Target, a quercetin dioxygenase-like cupin family protein: MDVAAINQLAAEQLAKAESAESGRSSVTVYSRPGARLRQTLMALTAGNVMGEHKSPGDASLLCIQGRVRLHAGDTELELAPGDLIAVPPQRHDVEALEPSALLLTVALH

Starting binder, a nanobody: QLQLVESGGGLVQAGGSMRLSCAASRNVEGWEVGWHRQAPGKQRELVAKILLRYIRYADSVKGRFTISRDNTKNTVYLQMNSLKVEDTAVYYCAALYWLETDLYWGQGTQVTVSS

The two are predicted to dock like this:
């Protein structure tokens, strides 16, 4: 059994994101062959935006560190550390208001 | 599987204008697409990028360069006005998909601004 140190991984990925040309870094936290569940920790430098494409399944987004703004249609929400939201099925985007780390969980169809 | 092909580079006189094009091999609506440049002996730097309603420019080009896109042609443009010798560089088109962390890169196009 492996323990994922999410807070430590978030700090590490934020440091990597600062030196990356994309301003992003990520690491898979959970994945196994044949599994329909996948979890990815994504780090974004301030001002970077994660644009929505169609989700491959049901998804949730948990803010681990920082602060992000989610836009979906006319809805605008901010997530602080510990906030969790179901990823909306319509087009949405996520903007990092400061250096931020997010845990994306996807249930693959 | 994304291919990006830049065009429109060349030699231009200082104070002049030039438009670069980046043709994508597929629809990139919803992708972040942008331009980076690398002058000799320098690190590659962001020039401009566009994602949905979000547009960002490097401070050195604000007010002179404009990024735009035509989704019907899968093409992103960089209009460069009031060109300066320091704008001389290889200009690369780059694209990023929503969960990915590594950019897709074009081959680059040379822009040379002569005084």
């Amino acid at each position: 059994m492996d323990v994922a140190a999410i807070n430590q991984l978030a700090a590490e990925q934020l440091a990597k994101a600062e030196s990356a040309e994309s301003g992003r870094s990520s690491v898979t936290v959970y994945s196994r062959p044949g599994a329909r569940l996948r979890q990815t920790l994504m780090a974004l430098t301030a001002g970077n935006v994660m644009g929505e494409h169609k989700s491959p399944g049901d998804a949730s987004l948990l803010c681990i560190q920082g602060r992000v703004r989610l836009h979906a249609g006319d809805t605008e929400l901010e997530l602080a550390p510990g906030d969790l939201i179901a990823v909306p099925p319509q087009r949405h985007d996520v903007e990092a208001l400061e250096p931020s780390a997010l845990l994306l969980t996807v249930a693959l169809h | 599987q994304l291919q990006l092909v830049e065009s429109g580079g060349g030699l231009v006189q200082a104070g002049g204008s030039m438009r670069l094009s980046c043709a994508a091999s597929r629809n990139v609506e919803g992708w972040e697409v942008g331009w980076h440049r690398q002058a000799p002996g320098k690190q590659r730097e962001l020039v401009a990028k566009i994602l949905l309603r979000y547009i960002r420019y490097a401070d050195s080009v604000k007010g002179r360069f404009t990024i735009s896109r035509d989704n019907t042609k899968n093409t992103v443009y960089l209009q460069m006005n009031s060109l300066k010798v320091e704008d001389t560089a290889v200009y690369y088109c780059a694209a990023l998909y929503w969960l990915e962390t590594d950019l897709y890169w074009g081959q680059g196009t040379q822009v040379t601004v002569s005084s």

The site spans several target strands and nearby loops. The binder's CDR2 loop faces target Val49, His71 and Asp93, while its CDR3 loop lies against target Ser22, Arg24, His53 and Leu104. Numbering is sequential along each chain, not an antibody scheme. All structures and effects on binding are computed rather than measured. Each design modifies the incumbent, the best design so far.

## Design 1

Q: Binder Leu51, in CDR2, rests against target Val49 and Gly51, while binder Asp102, in CDR3, has no steady contact. Do L51V and D102E bring stronger predicted binding than the starting design's?

A: Yes, stronger binding is predicted, and both are carried forward. Val51 still meets target Val49, and binder Leu52 takes over the contact with target Gly51, although binder Lys49 loses its hydrogen bond to target Asn48. Glu102 makes no steady contact. The shorter valine may let CDR2 settle better, but neither substitution is tested alone.

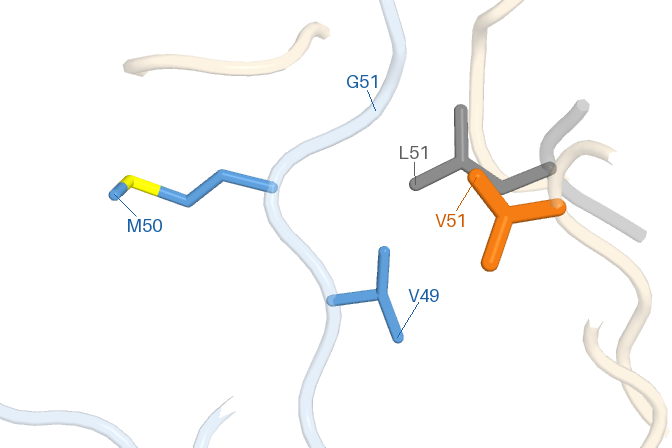
L51V beside target Val49, Met50 and Gly51, with the old side chain gray, the new one orange and target residues blue. Each close-up shows one of several predicted models, with close polar atoms joined by dashes; some don't hold up in repeat predictions, and the text doesn't count them.

## Design 2

Q: Binder Tyr54, in CDR2, touches target Val49, Asp93 and Glu95 and hydrogen-bonds to Asp93. In CDR3, the backbone of Glu100 bonds to target Arg24. Do Y54L and E100L weaken binding?

A: Yes, predicted binding is far weaker, and no reliable pose emerges. Leucine lacks tyrosine's ring and hydroxyl, a plausible cause, though E100L may contribute.

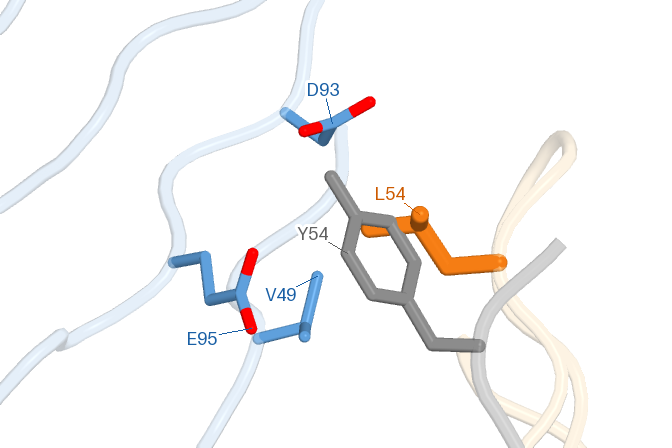
Y54L beside target Val49, Asp93 and Glu95.

## Design 3

Q: Binder Arg53, in CDR2, lies against target His71 and forms a salt bridge with target Asp93. Binder Leu96, in CDR3, contacts target Ser22 and Arg24. Is a design with R53T and L96W at least as good as the incumbent?

A: No, it is predicted to fall far short, and the binder cannot be placed with confidence. Threonine cannot form the salt bridge, and tryptophan may crowd the target; either could be responsible.

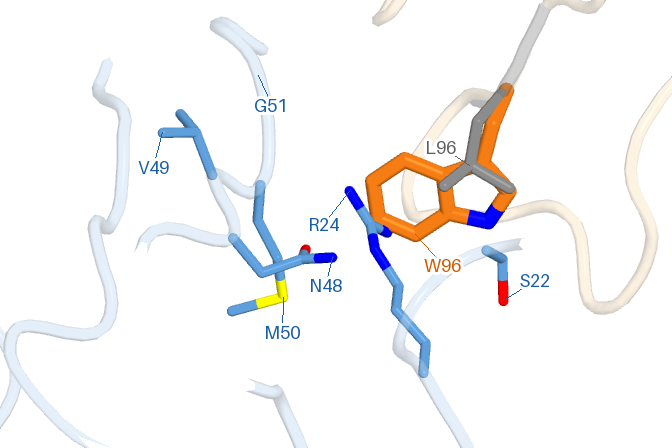
L96W, laid onto the incumbent's pose, near target Ser22, Arg24 and Asn48 through Gly51.

## Design 4

Q: Binder Thr101, in CDR3, touches target Arg24, Ser25 and Met42, and its backbone hydrogen-bonds to target Ser22. Does T101V tend to improve or spoil binding?

A: It seems to do neither in the prediction, so the incumbent stays. Val101 keeps those contacts and adds target Ser26, while binder Tyr97 loses its hydrogen bond to target His53. Valine has nearly threonine's shape, which suggests that shape matters more here than the hydroxyl.

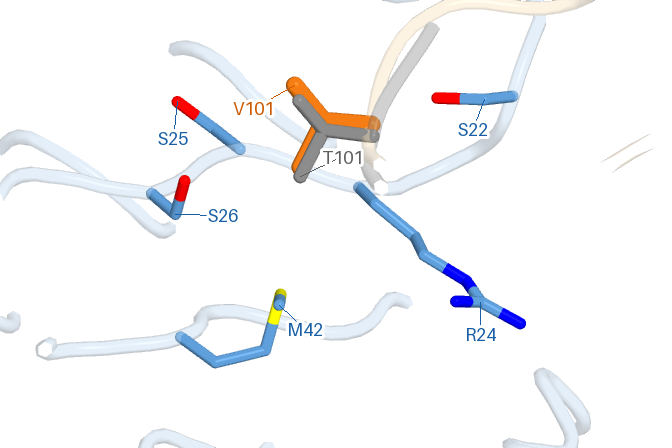
T101V among target Ser22, Arg24, Ser25, Ser26 and Met42.

## Design 5

Q: Binder Leu52, in CDR2, sits against target Gly51, Glu52 and Asp93. Does L52I do anything to binding at all?

A: Not really; it is computed to be neutral and is not kept. Ile52 retains target Gly51 and Asp93 but not Glu52. Binder Trp98 gains contact with target Pro56, and binder Tyr97 lets go of target His53. A hydrophobic side chain of equal size apparently serves about as well.

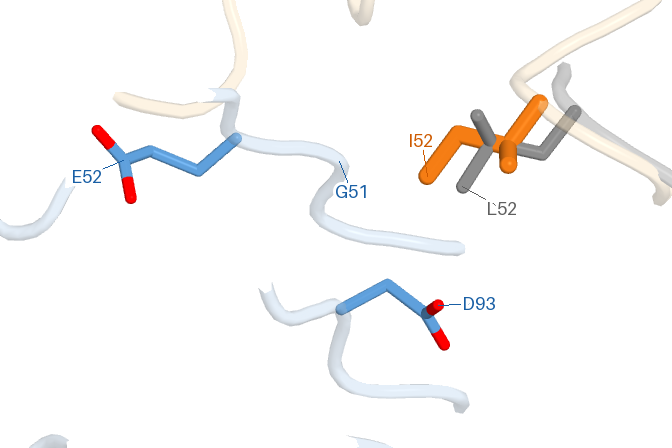
L52I beside target Gly51, Glu52 and Asp93.

## Design 6

Q: Binder Tyr54 lies across target Val49, Asp93 and Glu95, hydrogen-bonding to Asp93. Does Y54V bring about stronger binding than the incumbent's?

A: No, predicted binding weakens sharply, with no dependable pose. This substitution isolates position 54. Valine is probably too short to cover the same surface, and its side chain cannot hydrogen-bond.

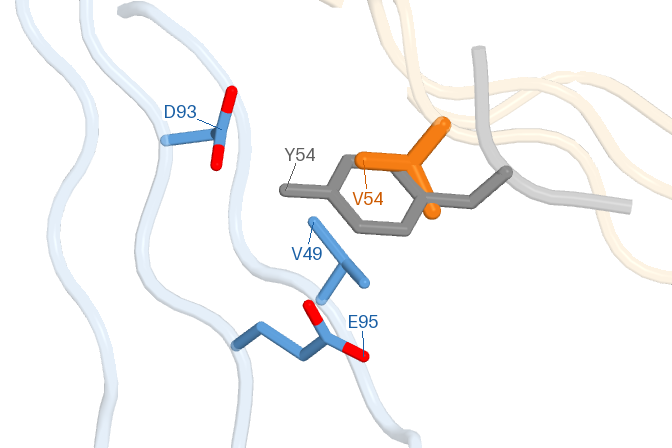
Y54V with target Val49, Asp93 and Glu95.

## Design 7

Q: In the binder's CDR3, Leu96 touches target Ser22 and Arg24, and Leu103 touches target Glu21 and Ser22. Do L96I and L103V weaken binding?

A: Yes, modelled binding drops steeply, and the pose is uncertain. Both replacements remain hydrophobic but branch closer to the backbone, which might distort CDR3 where it meets the target's loop. Their separate effects are unknown.

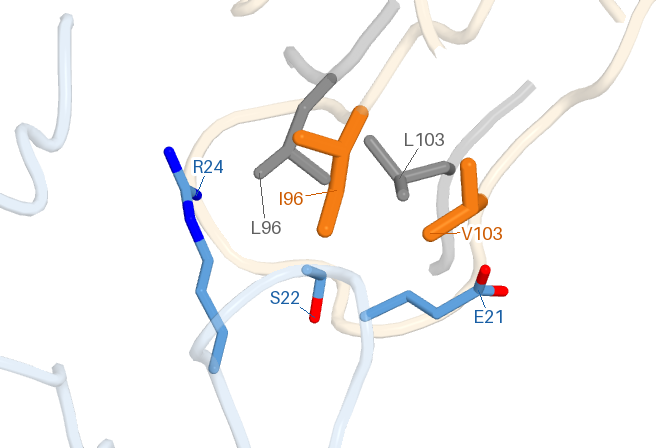
L96I and L103V beside target Glu21, Ser22 and Arg24.

## Design 8

Q: Binder Arg53 engages target His71 and Asp93, and binder Leu99, in CDR3, contacts target Leu104. Does a design with R53K and L99V clear the bar set by the incumbent?

A: No, its predicted binding falls short. Lys53 only grazes target His71 and lacks the salt bridge, while Val99 still reaches target Leu104. Binder Glu29 gains a salt bridge to target Arg91, and binder Tyr97 loses its bond to target His53. Positive charge alone may not replace arginine's long reach and flat tip, though L99V could share the blame.

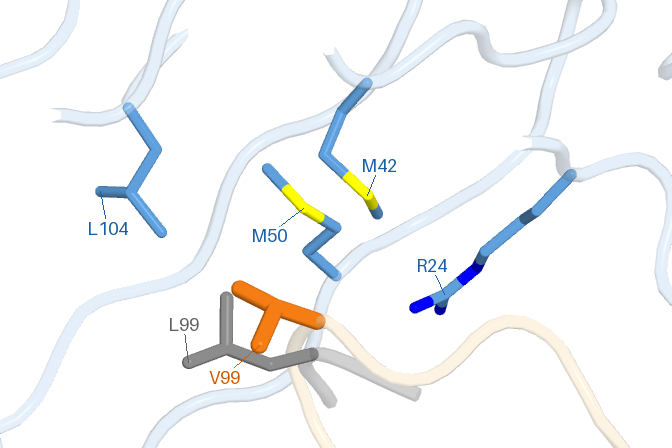
L99V near target Arg24, Met42, Met50 and Leu104.

## Design 9

Q: Binder Arg53 leans on target His71 and pairs with target Asp93. Would R53S tend to improve or spoil binding?

A: It is predicted to spoil it badly. Ser53 has no steady target contact. Binder Tyr97 also loses its bond to target His53, and binder Leu99 leaves target Leu104. Short, uncharged serine probably removes an anchor for CDR2.

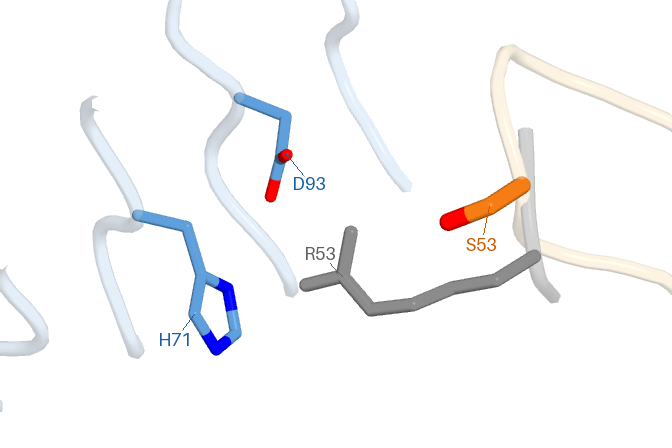
R53S beside target His71 and Asp93.

## Design 10

Q: Binder Gly30, in CDR1, shares a backbone-to-backbone hydrogen bond with target Glu52, and binder Leu96 meets target Ser22 and Arg24. Do G30N and L96Q affect binding at all?

A: Yes, they greatly weaken predicted binding, leaving no trustworthy pose. Asparagine may restrict a backbone shape that glycine allows, or polar glutamine may fit poorly in leucine's place.

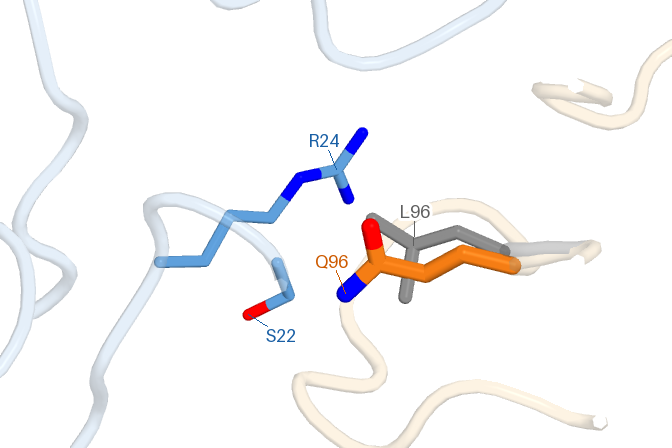
L96Q beside target Ser22 and Arg24.

## Design 11

Q: Binder Leu99 makes a hydrophobic contact with target Leu104. Does L99D bring about stronger binding than the incumbent's?

A: Yes, stronger binding is predicted, and L99D joins L51V and D102E in the incumbent. Asp99 only brushes target Arg24, Met42 and Met50. Its negative charge may suit the nearby arginine, but no salt bridge appears, and such light contacts do not fully explain the gain.

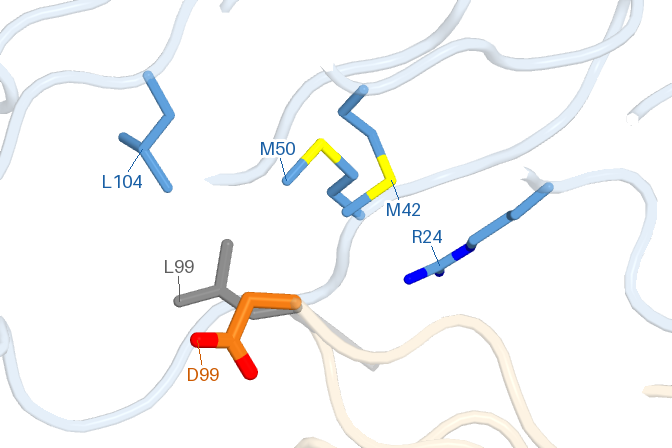
L99D near target Arg24, Met42, Met50 and Leu104.

## Design 12

Q: Binder Gly30 now just skims target Gly51 and Glu52. Binder Thr101 contacts target Arg24, Ser25, Ser26 and Met42, with a backbone bond to Ser22. Do G30A and T101I weaken binding?

A: Yes, they are predicted to. Ala30 rests against target Glu52, and Ile101 keeps threonine's contacts except target Ser26. Added bulk at either position may strain the fit, but the contacts show no clear cause.

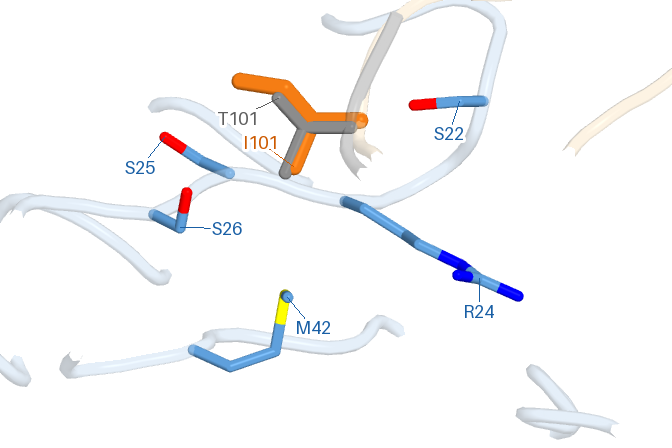
T101I among target Ser22, Arg24, Ser25, Ser26 and Met42.

## Design 13

Q: Binder Arg53 now hydrogen-bonds to target His71 as well as pairing with target Asp93, and binder Asp99 lightly touches target Arg24, Met42 and Met50. Does a design with R53S and D99T at least match the incumbent?

A: No, computed binding falls far below it. Ser53 holds neither partner, and Thr99 only grazes target Arg24, Met42 and Leu104. Since R53S alone is so costly in design 9, it may account for much of this loss.

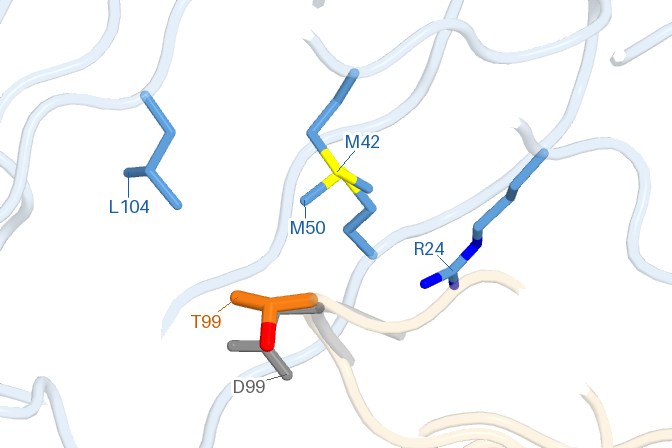
D99T near target Arg24, Met42, Met50 and Leu104.

## Design 14

Q: Binder Arg56, in CDR2, hydrogen-bonds to the backbone of target Ala46. Is R56P likely to improve or spoil binding?

A: It spoils predicted binding severely. Pro56 makes no steady contact. Binder Tyr54 loses target Glu95, binder Leu96 loses target Ser22, and binder Tyr97 loses its backbone bond to target Arg24. New contacts, including a salt bridge from binder Glu32 to target Arg24, do not compensate. Proline cannot donate arginine's hydrogen bond and may also bend the backbone.

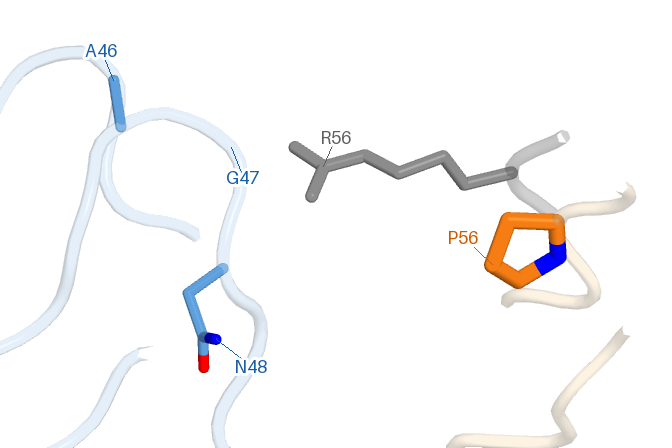
R56P beside target Ala46, Gly47 and Asn48.

## Design 15

Q: Binder Leu96 touches target Ser22 and Arg24. Its neighbor Tyr97 hydrogen-bonds to target His53 and, through its backbone, to target Arg24. Do L96F and Y97N make any difference to binding?

A: Yes, predicted binding is much weaker, and the pose shifts. Phe96 keeps only target Arg24, Asn97 has no steady contact, and binder Trp98 loses contacts with target Arg24, Gly51 and His53. Despite new polar contacts elsewhere, the pair seems to unseat CDR3.

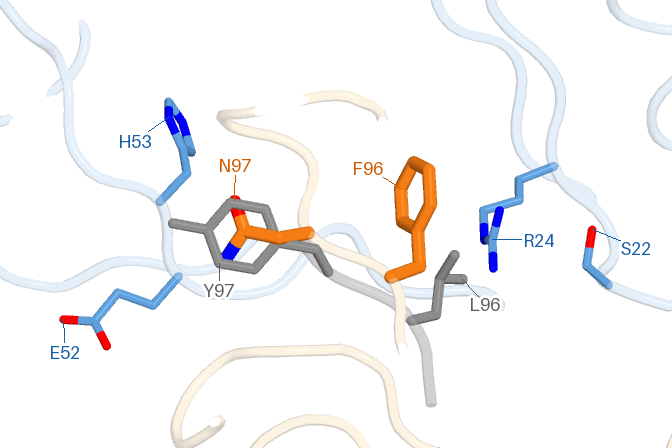
L96F and Y97N near target Ser22, Arg24, Glu52 and His53.

## Design 16

Q: Binder Arg53 holds target His71 and Asp93. Does R53N give stronger binding than the incumbent's?

A: No, predicted binding weakens. Asn53 has no steady contact, probably because it lacks arginine's length and charge. The contacts do not explain why the loss is milder than with serine.

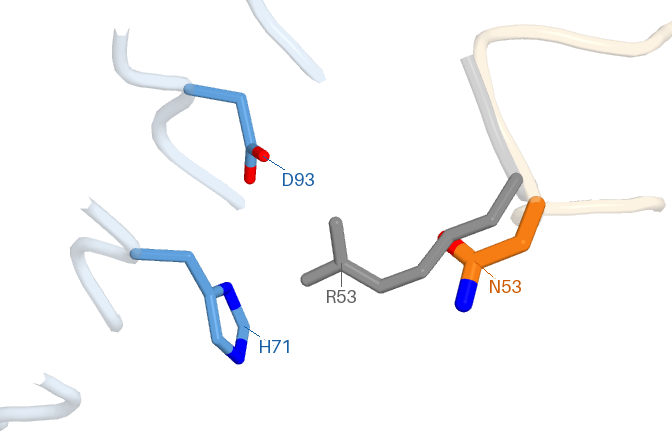
R53N beside target His71 and Asp93.

## Design 17

Q: Binder Tyr54 touches target Val49 and Glu95 and bonds to target Asp93, while binder Leu96 meets target Ser22 and Arg24. Do Y54F and L96F weaken binding?

A: Yes, by a wide predicted margin, and no reliable pose results. Phe54 keeps the ring but lacks the hydrogen-bonding hydroxyl. Because Phe96 may also be too bulky, the value of that hydroxyl remains unsettled.

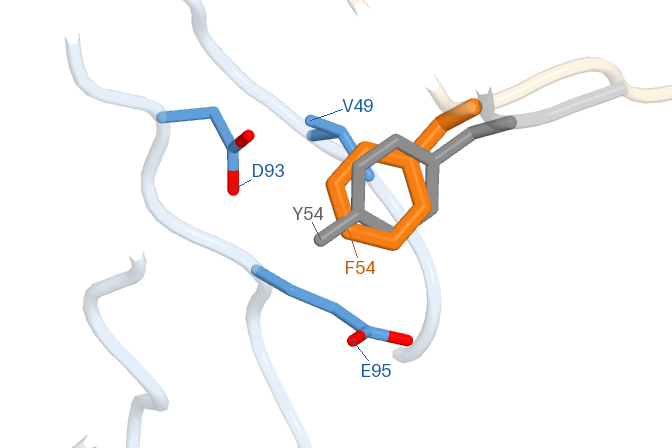
Y54F beside target Val49, Asp93 and Glu95.

## Design 18

Q: Binder Leu96 nestles against target Ser22 and Arg24. Is the L96Y design at least as good as the incumbent?

A: No, it is predicted to fall far short and cannot be placed confidently. With position 96 isolated, a large ring looks unsuitable. Designs with isoleucine or glutamine there also fare badly, so leucine's particular shape may matter, although those carry second substitutions.

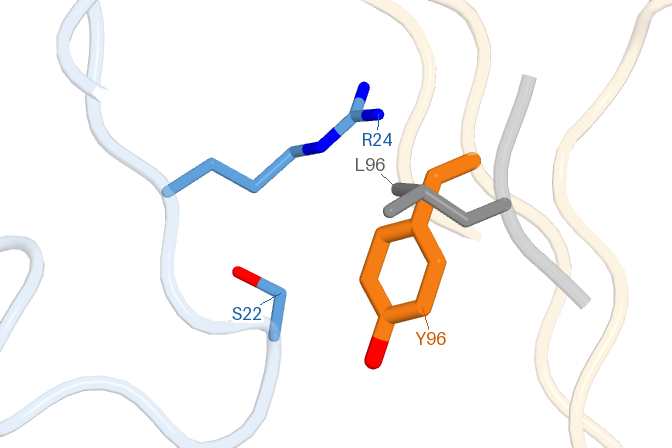
L96Y beside target Ser22 and Arg24.

## Design 19

Q: With L99D in place, binder Tyr54 still contacts target Val49 and Glu95 and bonds to target Asp93. Does Y54V tend to improve or spoil binding in this setting?

A: It greatly spoils predicted binding, as in design 6. Val54 scarcely reaches target Val49 and loses the other partners, supporting the inference that valine is too short.

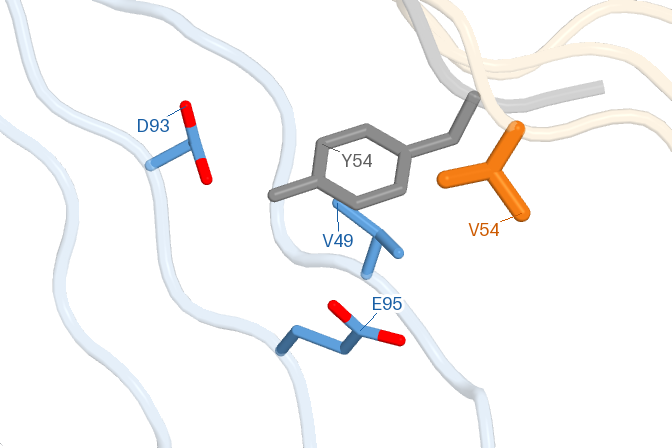
Y54V near target Val49, Asp93 and Glu95.

## What this target favors

The best overall is design 11, which carries L51V, L99D and D102E. It has a confidently modelled interface and is predicted to bind far better than the start.

Its sequence: QLQLVESGGGLVQAGGSMRLSCAASRNVEGWEVGWHRQAPGKQRELVAKIVLRYIRYADSVKGRFTISRDNTKNTVYLQMNSLKVEDTAVYYCAALYWDETELYWGQGTQVTVSS

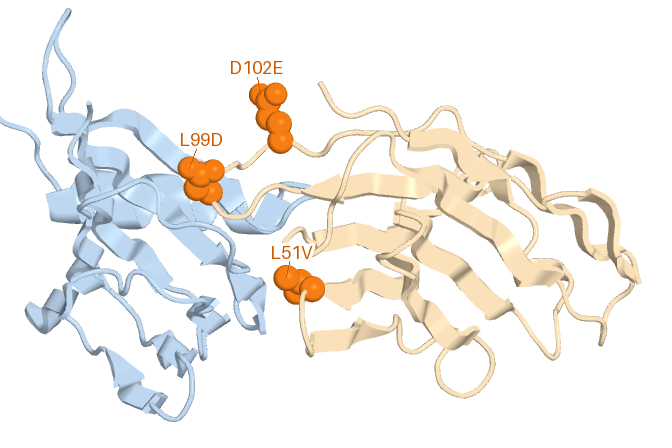
The whole final complex, with the target pale blue, the binder pale orange and the side chains that differ from the start as orange spheres.

In the binder's CDR2, the predictions favor long side chains that donate hydrogen bonds: arginine at 53 for target His71 and Asp93, tyrosine at 54 for target Val49, Asp93 and Glu95, and arginine at 56 for the backbone of target Ala46. Binder position 52 accepts leucine or isoleucine. Valine at 51 and glutamate at 102 are supported only as a pair.

In CDR3, they favor leucine at 96 against target Ser22 and Arg24, aspartate over leucine at 99, and a small branched residue, threonine or valine, at 101. Binder Tyr97, Trp98 and Glu100 all bond to target Arg24 through their backbones, so preserving this loop's shape probably matters.

For the binder, the predictions argue against shortening Arg53, removing the ring of Tyr54, placing proline at 56 or putting an aromatic ring at 96.